Interviewer: What is the target?

Designer: A DJ-1/PfpI domain-containing protein from Bacillales, possibly just one domain of it. The site spans helices and loops, mixing acidic and hydrophobic side chains. Every structure and outcome here is a model's prediction, plausible but unmeasured.

Interviewer: The target sequence is MINHQTYTGILLYPGFSEYELSVLLSVLQQGGQQKMYIGLDHQVVKGEAGLSCVPYTTINEVDFEQIDSIVLPGVDDFEHLVNHRELSAFLNKINDQQKVIAAISSAPYLLSMSGVLSGVKYTTGLTVDQRMFLGTFDEADYVDEPVVTDQRFITARGAAFIQFAFAFGDLLGLNYQRDWYVSPEV

The starting 64-residue minibinder is MSRKEQLIKKVKEALGLLKKYGPEEDVPEYDEIEEKVDEMSEEELEALEEYLSKRLLKVFRKQR

Backbone model:
Amino acid sequence: MINHQTYTGILLYPGFSEYELSVLLSVLQQGGQQKMYIGLDHQVVKGEAGLSCVPYTTINEVDFEQIDSIVLPGVDDFEHLVNHRELSAFLNKINDQQKVIAAISSAPYLLSMSGVLSGVKYTTGLTVDQRMFLGTFDEADYVDEPVVTDQRFITARGAAFIQFAFAFGDLLGLNYQRDWYVSPEV
Amino acid sequence: MSRKEQLIKKVKEALGLLKKYGPEEDVPEYDEIEEKVDEMSEEELEALEEYLSKRLLKVFRKQR
Repeated sequence: MINHQTYTGILLYPGFSEYELSVLLSVLQQGGQQKMYIGLDHQVVKGEAGLSCVPYTTINEVDFEQIDSIVLPGVDDFEHLVNHRELSAFLNKINDQQKVIAAISSAPYLLSMSGVLSGVKYTTGLTVDQRMFLGTFDEADYVDEPVVTDQRFITARGAAFIQFAFAFGDLLGLNYQRDWYVSPEV
Repeated sequence: MSRKEQLIKKVKEALGLLKKYGPEEDVPEYDEIEEKVDEMSEEELEALEEYLSKRLLKVFRKQR
């Protein structure tokens, strides 16, 4: 038997929220899951807090056989993401291959606008009036919880970034110590 | 509902969201625009809707 190493694809786009990825990246490291940082292109990506990140690969060049899951961090500025044909195609291919998809805070909008969230129970950091204005969400599928897991989909509010990481690690079957991230006294 | 009425409704929605989630310093500008929306031509409303929608896409997560 050949053991295949697979990666979690971490999407990076301008203004992404570093803190929303923080515990998830640590859970992946503890659990021995490899990470692949995927940009929209080869340019250096600067997060909302100023971290400068060099993508390992891009949505157009990634080898889908190497990834078993993706993670989409939140972002405030969707200008470069709205109607991004290559991103939408990437998300649809991940979905068609039945891979694990995780999106936090505002990032579920990237799934809904790409048609990937159809029939999926979800949550998001976007408010009801934001979702109604955008028009891409099915309100019957919205679940008012900090984190929602529906089969291979995990969605979360930004403030739930620790529970988001735990749900993701658990879905992947990773071993990690939760008490690294949660004080037992508080 | 006419095309113009639909544009007015969408513009007023965008203005409301921008005042709620965007920088407070921009609120007087949006209030001034809102006072004039019902008197704008369809061409002016189309340009305004496009402008406001682009600005709104930059502030959607600021509250989360």

What do the binder mutations L17D+R61Y+R64M do?

Designer: Predicted binding is weaker, with no reliable pose. In the starting design, Leu17 on helix 1 rests against the target's Asp129 and Phe133, and Arg61 on helix 3 pairs with its Asp76, while the terminal Arg64 hardly participates. Adding negative charge and removing positive charge probably suits this acidic surface poorly.

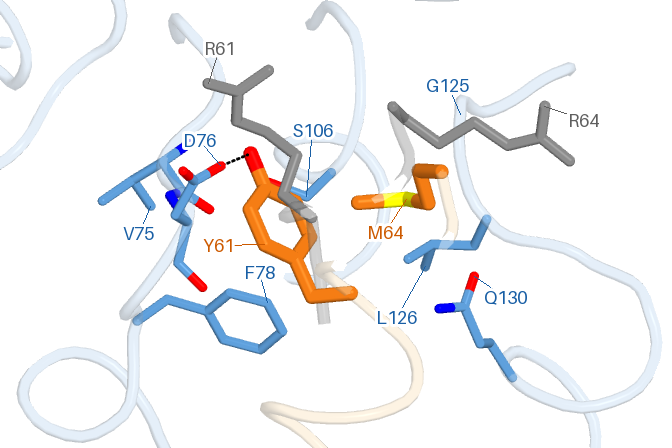
R61Y+R64M near target Asp76 and Phe78, with old side chains gray, new ones orange and target residues blue. In every panel, a dashed line is a polar contact in that particular model; a bond that most other predictions lack is treated as absent in the text.

Interviewer: And K58Q+F60E+R61K, on helix 3?

Designer: Weaker predicted binding again, and the placement is uncertain. Lys58 gives up the charge that pairs with target Glu79. An acid also replaces Phe60, which covers target Leu126, Gln130 and Leu134, and it may be repelled by nearby aspartates.

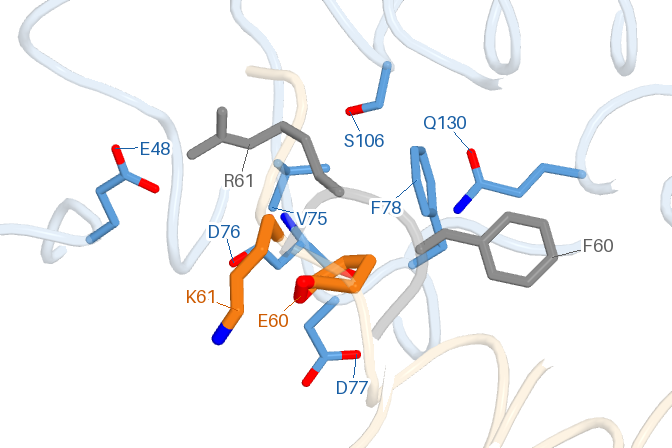
F60E+R61K overlaid on the earlier pose, near target Asp76 and Gln130.

Interviewer: What about L56G+L57F?

Designer: The model predicts weaker binding and cannot place the binder confidently. Originally, Leu56 touches target Phe133, and Leu57 meets Phe78 and Val82. Glycine removes a packing side chain and may loosen helix 3, though the mutations aren't separated.

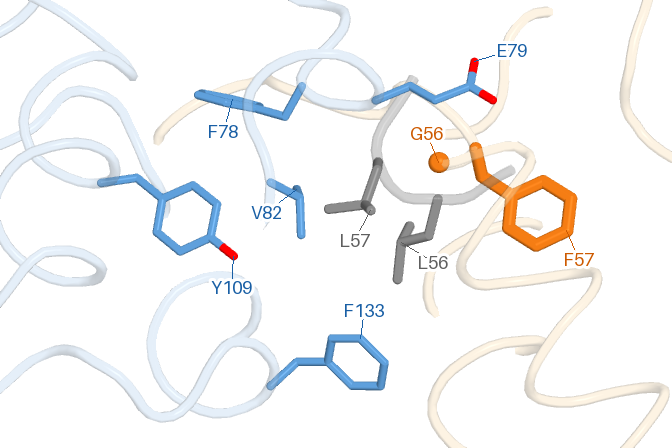
L56G+L57F overlaid on the earlier pose, near target Phe78, Val82 and Phe133.

Interviewer: Next is K20E+Y21N+K58E.

Designer: Binding is predicted to weaken, without a dependable pose. Lys20 on helix 1 and Lys58 form salt bridges to target Asp129 and Glu79, so reversing their charges probably creates repulsion. Tyr21, which hydrogen-bonds to target Thr127 and Asp129, also shrinks.

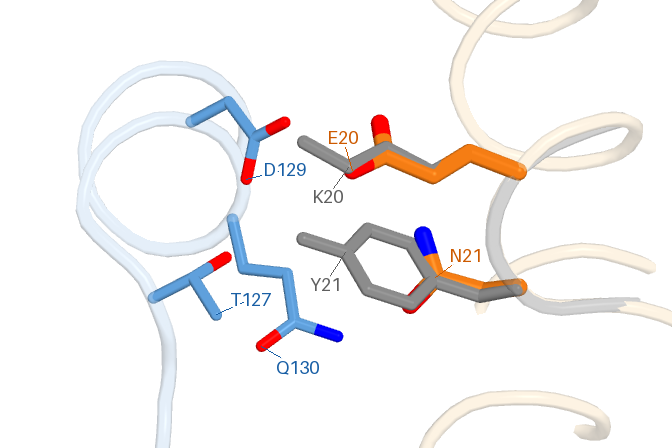
K20E+Y21N overlaid on the earlier pose, near target Thr127 and Asp129.

Interviewer: How does R61Q+R64T fare?

Designer: It gives weaker predicted binding and no settled pose. Neutral glutamine cannot reproduce Arg61's salt bridge to target Asp76, a plausible cause. The starting design remains the working design.

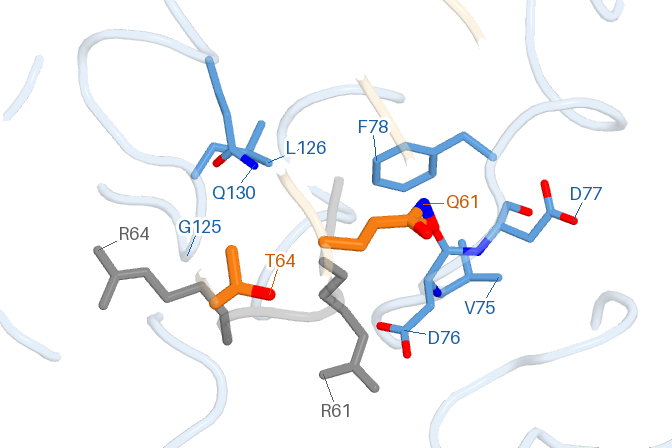
R61Q+R64T near target Asp76 and Asp77.

Interviewer: What happens with A14M+Y21N+L57F?

Designer: Predicted binding is stronger, making this the working design. The pose shifts. Phe57 loses leucine's backbone hydrogen bond to target Phe78 but spreads across Phe78, Glu79, Val82, Phe133 and Leu134. On helix 1, Asn21 keeps a hydrogen bond to target Asp129, Met14 only grazes Phe133, and Lys10 lets go of it. The broader hydrophobic coverage may explain the gain. Both Y21N and L57F appeared in losing combinations, so context matters.

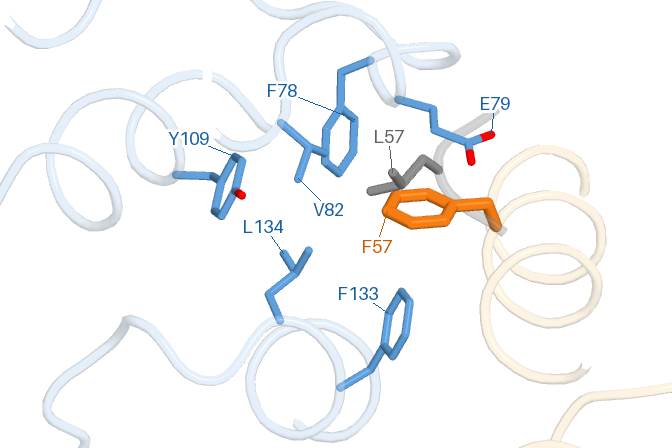
L57F near target Phe78, Val82, Phe133 and Leu134.

Interviewer: From there, S53L+F57R?

Designer: Much weaker binding is predicted, with no trustworthy pose. Ser53 on helix 3 lies against target Phe133, and Phe57 covers a largely hydrophobic patch. Putting a charge into that patch is the likelier problem.

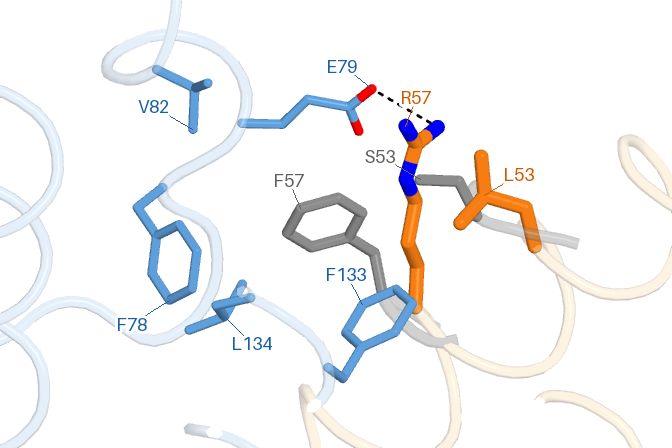
S53L+F57R near target Phe78, Val82 and Phe133.

Interviewer: And E13K+L17F+L56R?

Designer: Predicted binding is far weaker, and no clear pose emerges. Glu13 on helix 1 touches target Met132, while Leu17 and Leu56 both contact Phe133. Added bulk at 17 or charge at 56 could disrupt the fit around that ring.

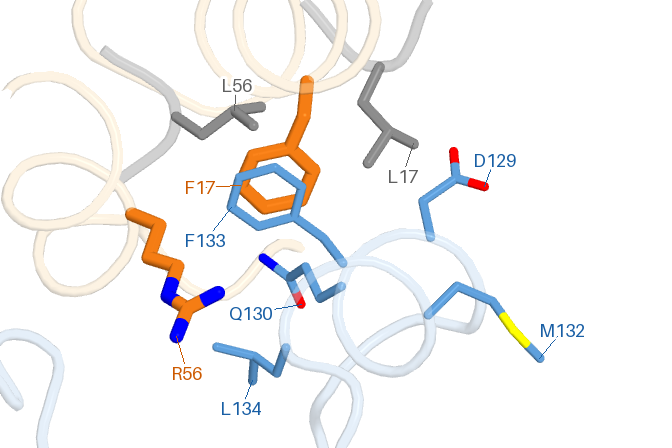
L17F+L56R near target Met132 and Phe133.

Interviewer: What does S53G+F57H+R64K do?

Designer: It weakens predicted binding, although Lys10 regains its hydrogen bond to the target's Phe133 backbone. The more polar His57 keeps only Glu79 and Phe133, and Gly53 scarcely reaches Phe133. In the working design, Arg64 pairs with the target's Glu20, Glu48 and Asp76, whereas lysine merely brushes Asp76. Both packing and charge pairing suffer.

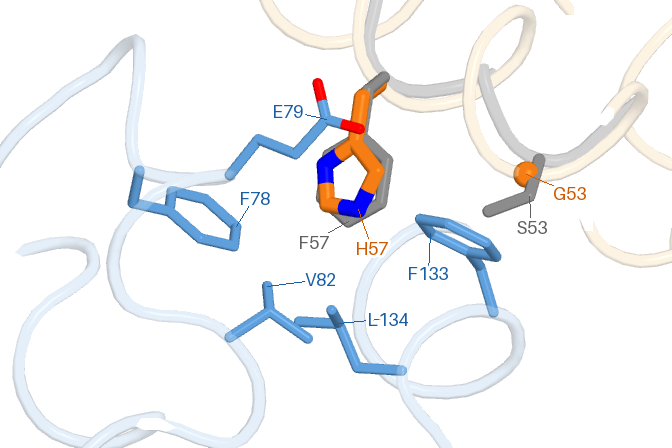
S53G+F57H near target Phe78, Val82 and Phe133.

Interviewer: How about F57Y+F60H+R64M?

Designer: Binding comes out much weaker in the prediction, with the pose unresolved. Tyrosine brings a hydroxyl to the hydrophobic patch, histidine replaces Phe60 against target Asp129, Gln130 and Phe133, and methionine cannot make Arg64's salt bridges. Any of these could contribute.

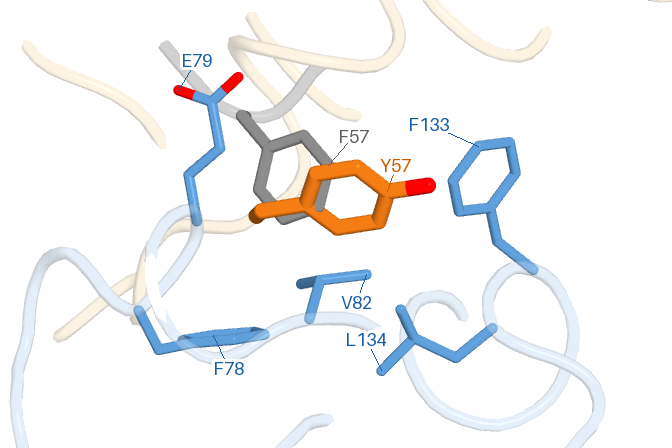
F57Y near target Phe78, Val82 and Leu134.

Interviewer: On helix 1, K10R+L15T?

Designer: Stronger binding is predicted, and both join the working design. Where Lys10 has no lasting contact, Arg10 hydrogen-bonds to the target's Phe133 backbone. Its guanidinium group is well suited to backbone carbonyls, making it the likelier contributor, since position 15 stays off the target with either residue.

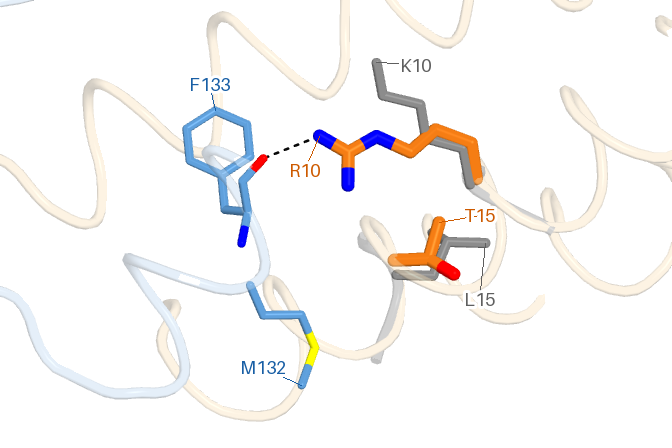
K10R+L15T near target Met132 and Phe133.

Interviewer: Then K9E+S53T+R61K?

Designer: Predicted binding is essentially unchanged, so the working design stays. Position 9 on helix 1 has no regular target contact, Thr53 touches target Phe133 as serine does, and Lys61 preserves the salt bridge arginine now makes with Asp77. Either positive side chain seems adequate there.

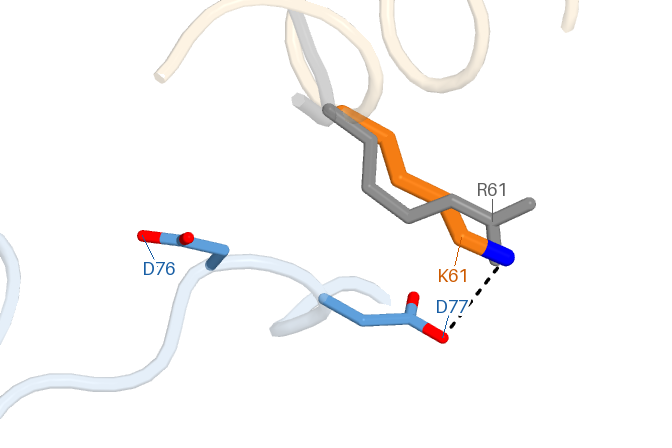
R61K near target Asp76 and Asp77.

Interviewer: What comes of R10L+E13L+L17N?

Designer: Far weaker predicted binding, without a credible pose. Leucine cannot supply Arg10's hydrogen bond, and polar asparagine is probably a poor substitute for Leu17 against target Met132 and Phe133. Glu13, beside Met132, changes too, so the blame can't be assigned.

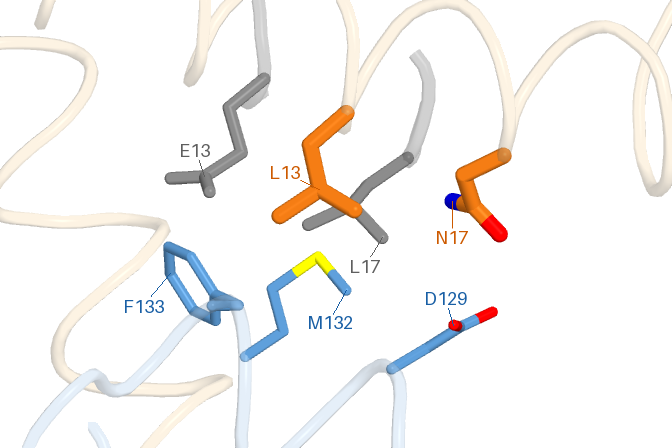
E13L+L17N overlaid on the earlier pose, near target Asp129, Met132 and Phe133.

Interviewer: On helix 3, S53L+L56F+F60R?

Designer: Predicted binding strengthens, and this becomes the working design. The pose shifts again. Phe56 extends beyond target Phe133 to Gln130 and Leu134, while Phe57 withdraws from Phe133 and Leu134. Arg60 leaves phenylalanine's site to lie against target Phe78 and grip Asp76 through a salt bridge and a backbone hydrogen bond. Leu53 makes only light contact.

Elsewhere, Arg10 adds the target's Leu134 backbone, Leu18 reaches Phe133, and Arg61 pairs with Glu79 as Lys54 releases it. Phe56 may take over the hydrophobic work while Arg60 serves the acidic loop, but neither is tested alone.

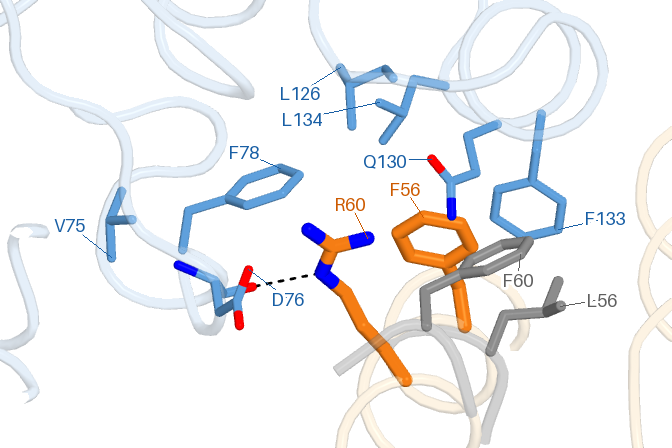
L56F+F60R near target Asp76, Phe78, Phe133 and Leu134.

Interviewer: And E13D+R61L?

Designer: The prediction is much weaker binding. The shorter Asp13 loses a faint contact with target Met132. Probably more important, Leu61 cannot keep arginine's salt bridges to target Asp77 and Glu79, and Arg60 also loses its hold on Asp76.

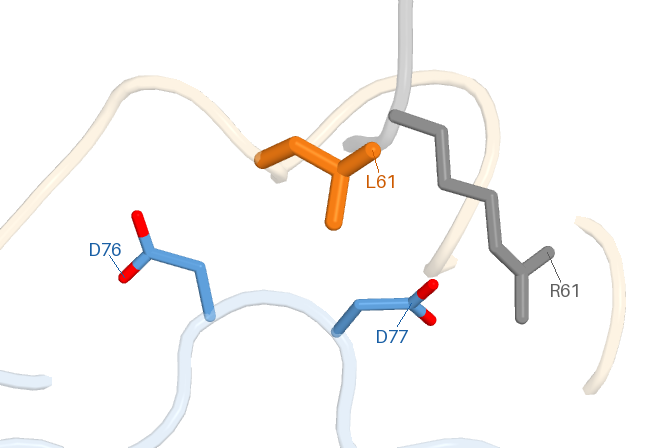
R61L near target Asp76 and Asp77, with the old binder overlaid on the new pose.

Interviewer: What about R10Q+F57W?

Designer: Predicted binding is far weaker. Trp57 touches more of the target than phenylalanine, including Ser106, Tyr109 and Leu126. But Gln10 loses arginine's backbone hydrogen bonds, and Leu17 pulls away from target Asp129 and Met132. Extra contact on helix 3 apparently doesn't make up for loosening helix 1.

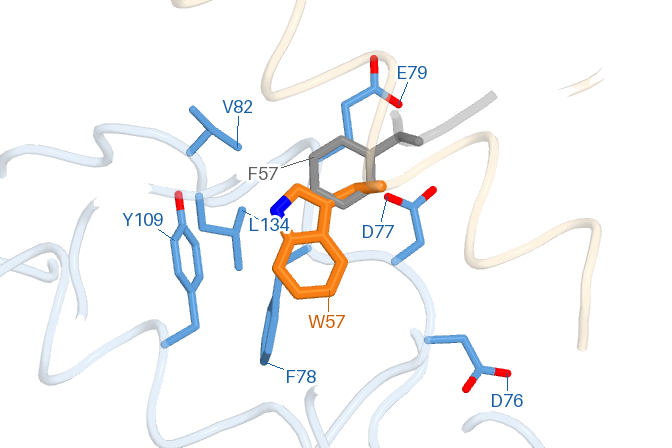
F57W near target Phe78, Val82 and Tyr109.

Interviewer: And L53V+K54I?

Designer: Binding is predicted to be much weaker. Both helix 3 positions go from glancing contact to closer packing, Val53 on target Val82, Tyr109 and Leu134, and Ile54 on Glu79 and Val82. Meanwhile, Arg10 and Leu17 lose target Met132. The binder may tilt toward helix 3 at helix 1's expense, though the contacts don't establish that.

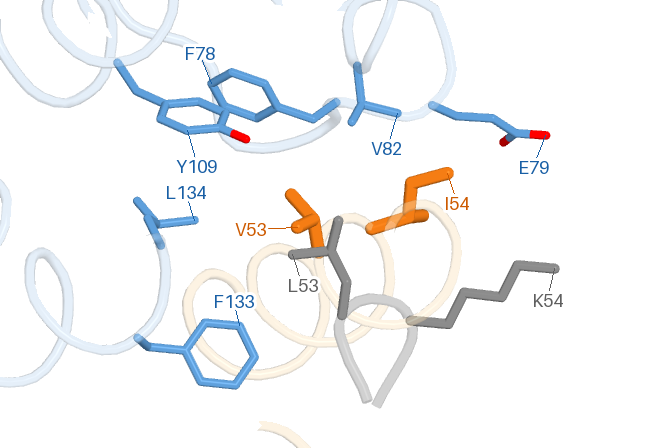
L53V+K54I near target Glu79, Val82, Tyr109 and Leu134.

Interviewer: Which design comes out best overall?

Designer: The one carrying K10R+A14M+L15T+Y21N+S53L+L56F+L57F+F60R. Its predicted binding is far stronger than the starting design's, and its interface is modelled with confidence.

Its sequence is MSRKEQLIKRVKEMTGLLKKNGPEEDVPEYDEIEEKVDEMSEEELEALEEYLLKRFFKVRRKQR

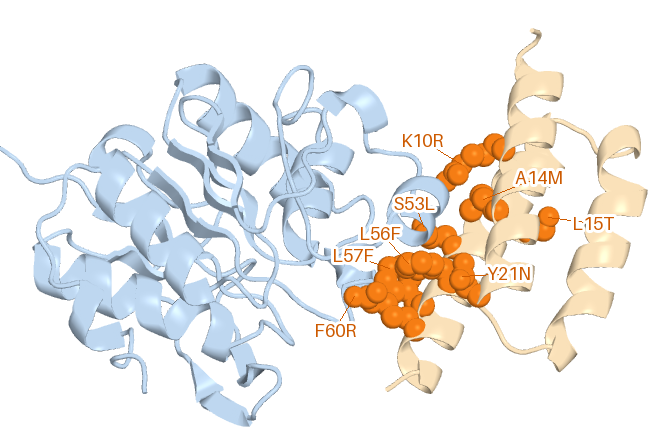
The final complex, with the target pale blue, the binder pale orange and side chains that differ from the start as orange spheres.

Interviewer: So what does this target want from a binder?

Designer: The predictions favor hydrophobic side chains around the target's Phe133, supplied by Met14, Leu17, Leu18 and Phe56, with Phe57 against its Phe78 and Val82. Around that core, they favor Arg10 for the backbone of target Met132 through Leu134, Lys20 and Asn21 for Asp129, and positive charges at 60, 61 and 64 for Asp76, Asp77 and Glu79.

They disfavor acids facing those acidic residues, loss of the positive charges, polar or charged replacements at 17, 56 and 57, and extra helix 3 packing that costs helix 1 its contacts. Since the mutations come in groups, each single-position preference remains an inference.